# Nanobody substitutions against pyridoxamine 5'-phosphate oxidase

The target was a bacterial pyridoxamine 5'-phosphate oxidase: MLNEKLLEVLSHSTDGAISIVTNGDDGPHLVNTWNSYVVVTPEDKLLIPAYGYNKTEKNLSVHNDVTLSIASKEIQGYKAKGTGFILKGTTRFLKSGEDFERMKEKFSWVRAVLEITVSSAKQML

The starting nanobody, numbered sequentially along its chain, was: QVQLVESGGGLVQAGGSLRLSCAASGLNLNNILMAWFRRAPGKEREFVAAIVWTFGSTYYADSVKGRFTISRDHAKNTVSLQMNSLRPEDTAVYYCAANWLSRLALATRPSDYSYWGQGTRVTVSA

Predicted structure:
């Protein structure tokens, strides 16, 4: 079951940027997306629509572990308004199937869907 | 097979109350956003209220804040809309809708929702 405060961050009306980090032979590779692009499945998976992400996909074909940074300035953190999470998980890229088609309905430009199975979600502030 | 079935519509005098109910079946409701929309004669569907099934967070259209309350009952797999202080302009067909949770799932557009009920009619007389 995903952390309740993380779900509040992802569903909040104010958008935020997400950093997605993968590891390649040449070191870490970082791409961005938005809180508003993340869809959470009934099975507690995160779906993120990808247009590009070619280097990210290559890295994940070798090592499928991923790290994400997700935050909001509008959700109460430990001491003040503003909270953020570091997520770790494993991934698949979906290019067909029911979940891909549902994401393509929402994001007509989608090339592939990054599916994340979350292994940990740590609140950092 | 996913089914959303609305009930509780009817005729009511202005200032009165009605409670709508939406029964959900065939859908895993974990991380689901449930919403009510309405369609007045000659108009497009408009957002009324939404609730995150798992955690109970709610959002309301400005036009209904303070008058309408959305709630959920986990035991019955139902979402309800308590409508108080009804006005003639609340006259519409009310639809239950559902989608997977996302920031867009808290948005107010019908295109953000994949599952829809058949609607229940509410008429508020002057």
């Amino acid at each position: 079951m995903l952390n309740e405060k993380l779900l509040e961050v992802l569903s909040h009306s104010t958008d935020g940027a997400i950093s997605i980090v993968t590891n390649g032979d040449d070191g870490p590779h970082l791409v961005n997306t938005w809180n508003s692009y993340v869809v959470v499945t009934p099975e507690d998976k995160l779906l993120i629509p990808a247009y590009g992400y070619n280097k990210t996909e290559k890295n994940l074909s070798v090592h499928n572990d991923v790290t994400l940074s997700i935050a909001s300035k509008e959700i109460q953190g430990y001491k003040a308004k503003g909270t953020g999470f570091i997520l770790k998980g494993t991934t698949r890229f979906l290019k067909s199937g029911e979940d891909f088609e549902r994401m393509k309905e929402k994001f007509s430009w989608v090339r592939a869907v990054l599916e994340i199975t979350v292994s940990s979600a740590k609140q950092m502030l | 097979q996913v089914q959303l079935v609305e009930s509780g519509g009817g005729l009511v005098q202005a200032g009165g109350s009605l409670r709508l109910s939406c029964a959900a079946s065939g859908l895993n409701l974990n991380n689901i956003l449930m919403a009510w929309f309405r369609r007045a004669p000659g108009k497009e569907r408009e957002f009324v209220a939404a609730i995150v099934w798992t955690f109970g967070s709610t959002y309301y259209a400005d036009s209904v804040k303070g008058r309408f309350t959305i709630s959920r009952d986990h035991a019955k797999n139902t979402v309800s809309l308590q409508m108080n202080s009804l006005r003639p302009e609340d006259t519409a067909v009310y639809y239950c809708a559902a989608n997977w949770l996302s920031r867009l799932a808290l948005a107010t557009r019908p295109s953000d929702y994949s599952y829809w009920g058949q609607g229940t009619r509410v008429t508020v007389s002057a």

All structures and binding effects described here were inferred by computation, not observed in experiments.

## CDR1 and CDR3 around the target's V39 to D44 segment

The starting design was the first template, the design on which candidates were built and against which they were compared. With N31->F in CDR1, computed binding went down sharply. N31 had rested against target V40 and formed hydrogen bonds to the target's D44 and T41 backbone. A phenyl ring cannot make such bonds, which may explain the loss, but the candidate could not be placed reliably on the target.

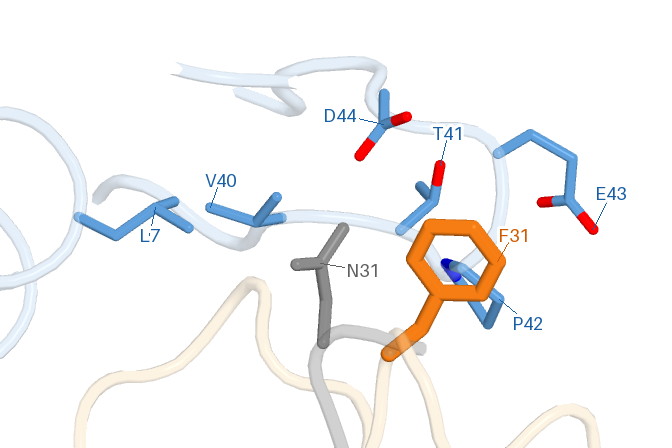
N31->F laid onto the template's pose, with the old side chain gray, the new one orange and target residues, including V40, T41 and D44, blue. Only one of the repeated predictions is pictured each time, with dashes for its possible hydrogen bonds; the discussion ignores those that don't recur across predictions.

N31->V also sent computed binding far down. Valine is close to asparagine in size, yet it too left the pose uncertain. Since a large and a small hydrophobic residue fared alike, the polar amide was probably what mattered.

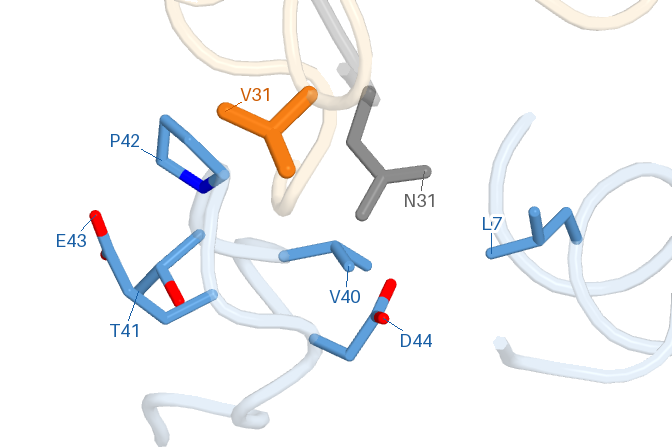
N31->V laid onto the template's pose, near target V40, T41 and D44.

In CDR3, W100->A lowered computed binding greatly. The tryptophan had spanned the target's strand residues V39, T41 and L47, loop residue P42, and helix residues D99 and R102. No dependable pose emerged for alanine, whose methyl group presumably could not cover so broad a surface.

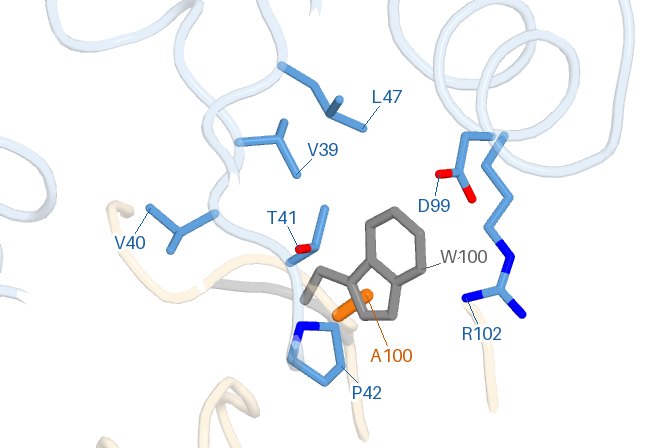
W100->A laid onto the template's pose, near target V39, P42, L47, D99 and R102.

Back in CDR1, N28->M produced a steep fall in computed binding. N28 had only leaned against target P42, and the methionine candidate had no trustworthy pose, so the contacts did not explain so large an effect. The starting design remained the template.

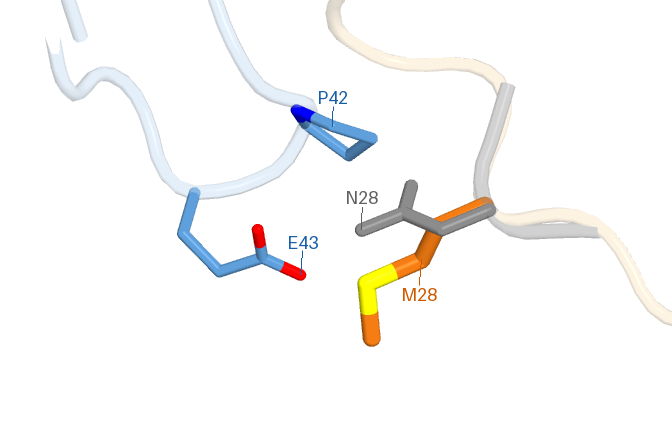
N28->M laid onto the template's pose, beside target P42 and E43.

## CDR3 near the target's S11 to S13 segment

With R103->N, computed binding went up greatly, and this candidate became the template. Arginine had lain across target H12, S13 and S36, hydrogen bonding to the S13 backbone. Asparagine still touched S13 and S36 but bonded to the H12 backbone instead. Contacts also appeared between binder F55 and target E8, binder L101 and target V40, and binder A105 and target S13. A shorter polar side chain may have let the surrounding surfaces settle closer together.

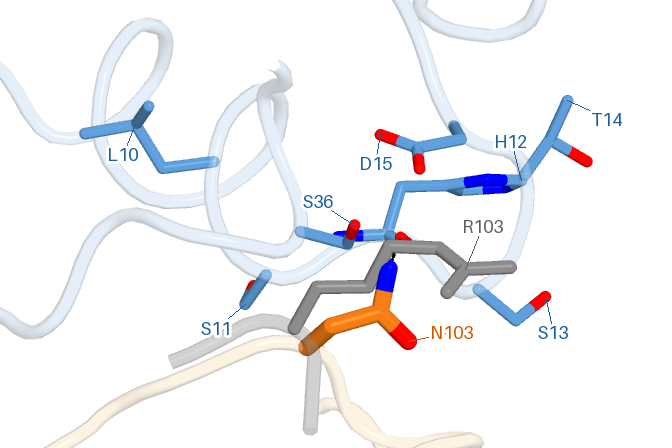
R103->N beside target H12, S13 and S36.

On this template, N103->Y brought computed binding down. Tyrosine spread over target H12, S13, T14, D15 and S36 and, like arginine, bonded to the backbone of S13 instead of H12. Wider contact brought no benefit, suggesting that a compact residue suited this loop, and N103 was retained.

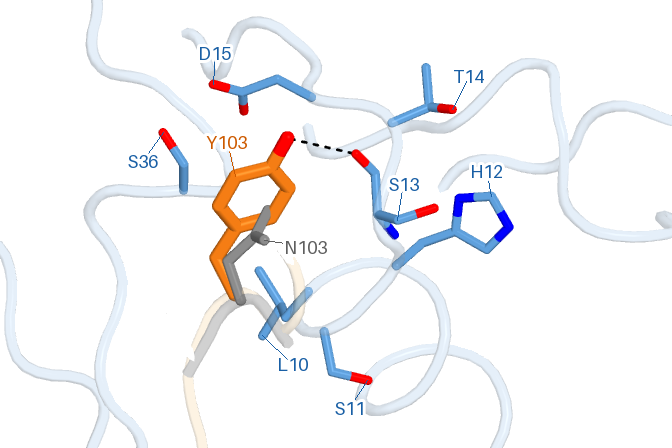
N103->Y beside target H12, S13, T14, D15 and S36.

L101->Y caused a large drop in computed binding. Leucine had contacted target L7, S11 and V40, with a backbone-to-backbone hydrogen bond to V40. In a shifted pose, tyrosine instead met target V39, L47, D99, R102 and M103 and hydrogen bonded to D99.

Binder N103 gained a bond to the target's S36 backbone, and binder L104 touched target S11. However, binder F55 lost target E8, binder W100 lost target V39, and binder N99 lost its bond to target R102. The ring probably did not fit leucine's site, and the template kept L101.

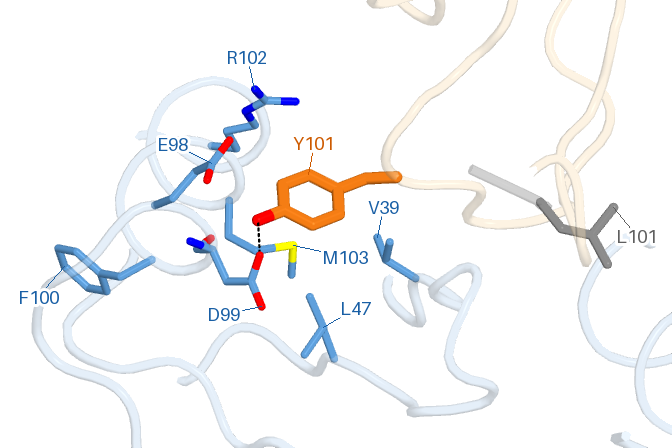
L101->Y with the old binder laid onto the new pose, near target V39, L47, D99, R102 and M103.

## The surface around target P42, V39 and S36

Computed binding went down with I32->E in CDR1, so isoleucine stayed. Either side chain only grazed target P42. Elsewhere, binder Y59 reached target S13, binder L106 reached target S36, and binder R109 bonded to the target's K106 backbone. These gains did not explain the decline, though a negative charge may have been unwelcome near the target's acidic E43 and D44.

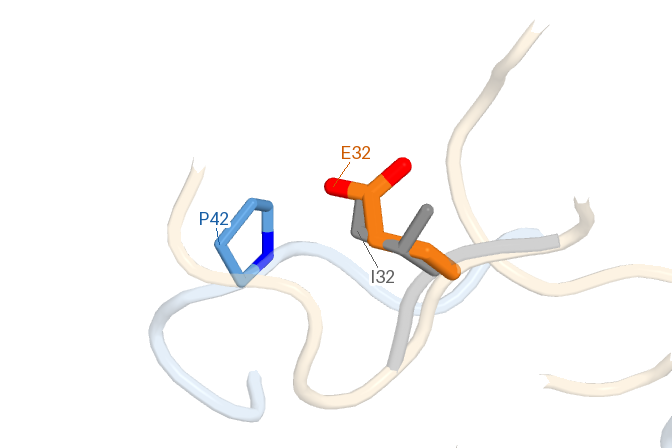
I32->E beside target P42.

W100->F left computed binding about level. Phenylalanine kept the contacts with target V39, T41, P42 and R102 but gave up L47 and D99, while binder N99 lost its bond to target R102. A smaller aromatic ring apparently covered enough of the patch, although tryptophan stayed in the template.

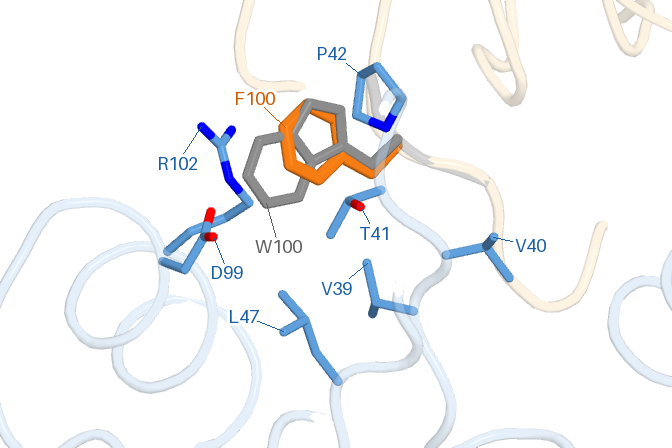
W100->F among target V39, T41, P42, L47, D99 and R102.

The CDR3 substitution S102->P drove computed binding far down and was not kept. Serine had made only glancing contact with target L10, S11, V38, V39 and K106, and the proline candidate's placement was unreliable. Proline restricts the backbone and lacks an amide hydrogen, so it may have distorted the loop carrying binder W100 and L101.

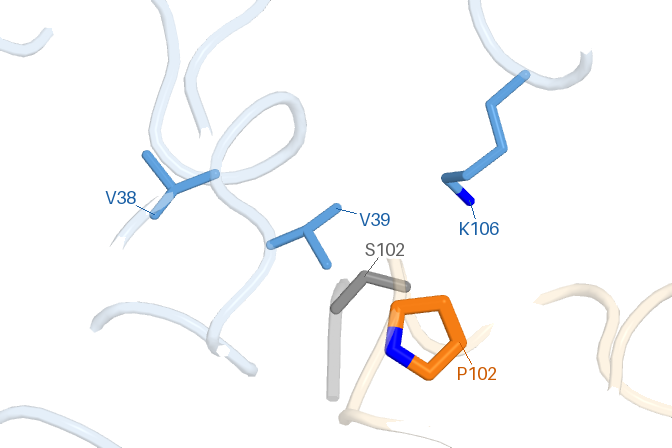
S102->P near target V38, V39 and K106.

After N103->S, computed binding was essentially unchanged, and so the template stood. Serine preserved the bond to the target's H12 backbone and the contact with S36. It no longer touched target S13, while binder L106 gained contact with target S36. This supported the inference that the position favored a small polar group able to bond to H12.

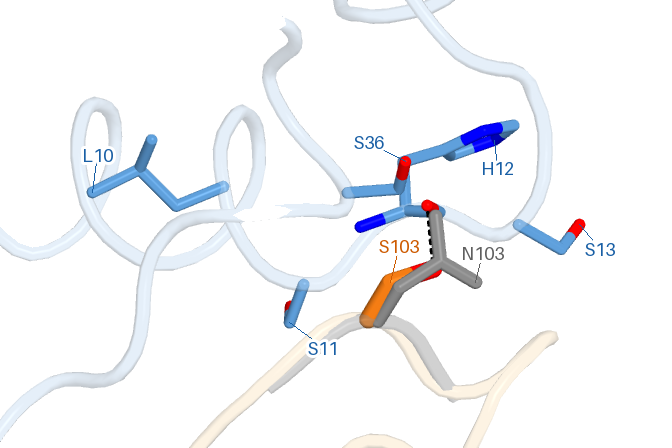
N103->S beside target H12, S13 and S36.

## CDR2 against the target's N-terminal helix

F55->L raised computed binding and joined N103 in the template. Leucine lay against the same target helix residues as phenylalanine had, E4, L7 and E8, and binder N103 gained a hydrogen bond to the target's T14 backbone. The unchanged partners offered little explanation, but a branched aliphatic chain may have fitted better against L7 and the nonpolar stems of the glutamates.

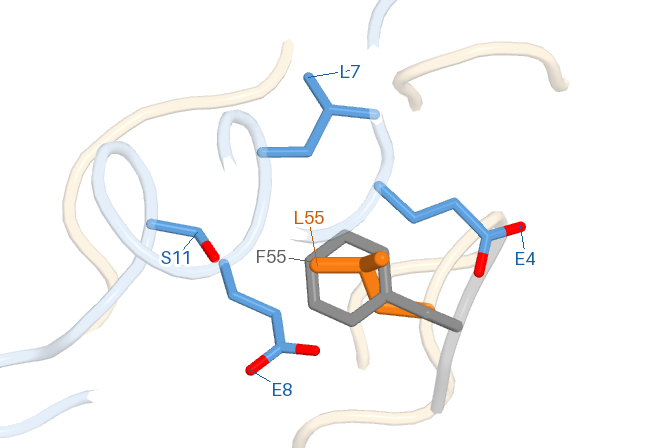
F55->L beside target E4, L7, E8 and S11.

## CDR3 against target R102 and K106

With D112->Q, computed binding went up, and the substitution was carried into the template. A salt bridge to target K106 became a hydrogen bond from the neutral amide. Binder I32, T54 and S102 gained contact with target P42, L7 and V39, respectively. Meanwhile, binder L101 lost its packing against target V40, binder N103 its bond to target T14, and binder L106 its backbone bond to target K106.

A salt bridge need not outperform a hydrogen bond, because charged groups are costly to remove from water. That cost, or the readjustment across the interface, may have accounted for the gain.

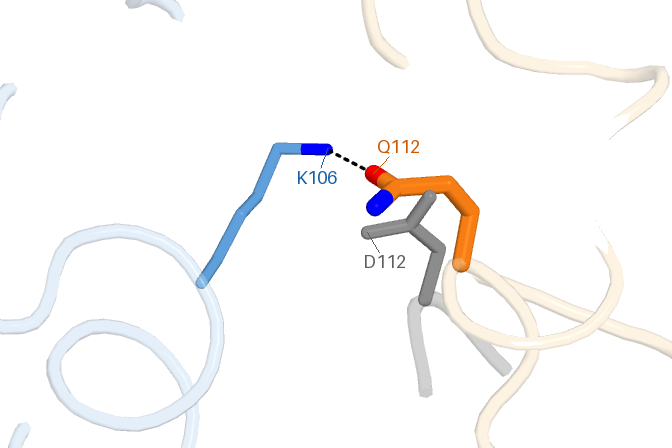
D112->Q beside target K106.

S102->F made little difference to computed binding and was not adopted. In this template, serine touched target V39 and hydrogen bonded to target K106, whereas phenylalanine simply rested on K106. Binder I32 lost target P42, and binder S114 lost its bond to target R102. Contact with the lysine's hydrocarbon chain may have compensated, and the tolerance of bulk suggested that proline's problem had been backbone geometry.

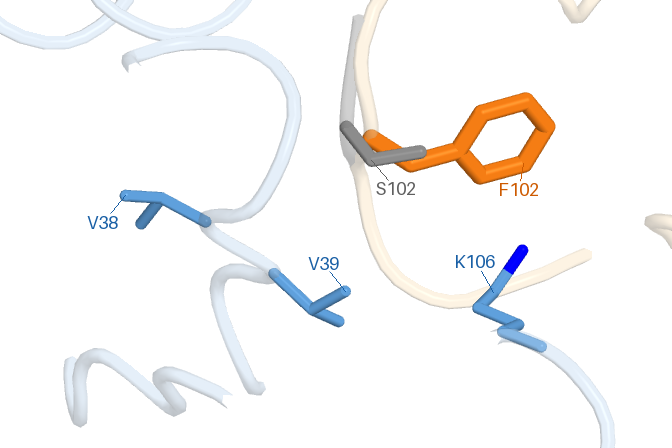
S102->F near target V38, V39 and K106.

Computed binding went down with W100->I, leaving the template as it was. Isoleucine reached target V39 and R102 but not T41, P42, L47 or D99, and binder S114 and Y115 lost their bonds to target R102. Taken with alanine and phenylalanine on earlier templates, this suggested that the patch called for a flat aromatic face, and that hydrophobicity alone was insufficient.

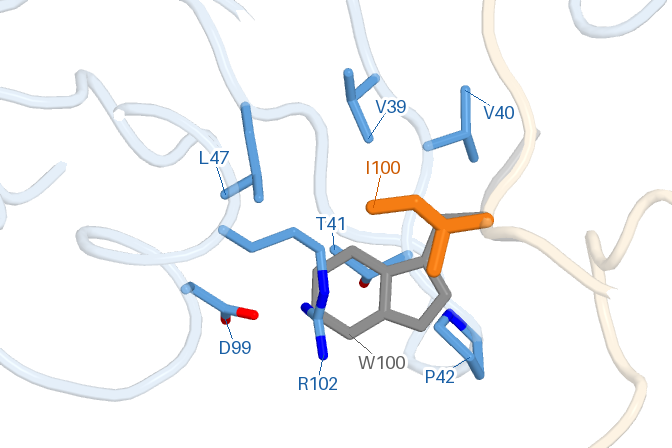
W100->I among target V39, T41, P42, L47, D99 and R102.

## The whole interface

The best design in the series combined R103->N, F55->L and D112->Q. Its computed binding was far above that of the start, and its interface was predicted with confidence.

Its sequence was: QVQLVESGGGLVQAGGSLRLSCAASGLNLNNILMAWFRRAPGKEREFVAAIVWTLGSTYYADSVKGRFTISRDHAKNTVSLQMNSLRPEDTAVYYCAANWLSNLALATRPSQYSYWGQGTRVTVSA

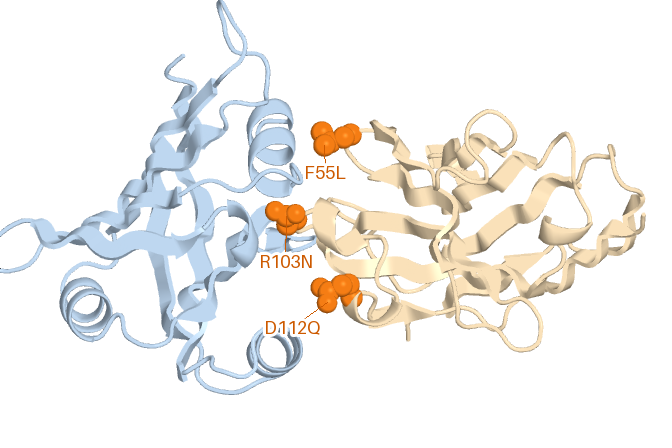
The whole final complex, with the target pale blue, the binder pale orange and the side chains that differ from the start as orange spheres.

The predictions favored an interface centered on CDR3: tryptophan or phenylalanine at binder position 100 over target V39, T41, P42 and R102, leucine at 101 with its backbone paired to target V40, and a small polar residue at 103 bonding to the target's H12 backbone. In CDR1 they favored asparagines at 28 and 31, which, with the untested N30, hydrogen bonded to the target's T41 to D44 stretch. Leucine was preferred over phenylalanine at binder position 55 against the N-terminal helix, and glutamine over aspartate at 112 beside target K106.

In the binder, the predictions disfavored methionine at 28, hydrophobic residues at 31, glutamate at 32, small or branched aliphatic residues at 100, tyrosine at 101, proline at 102, and long or bulky side chains at 103.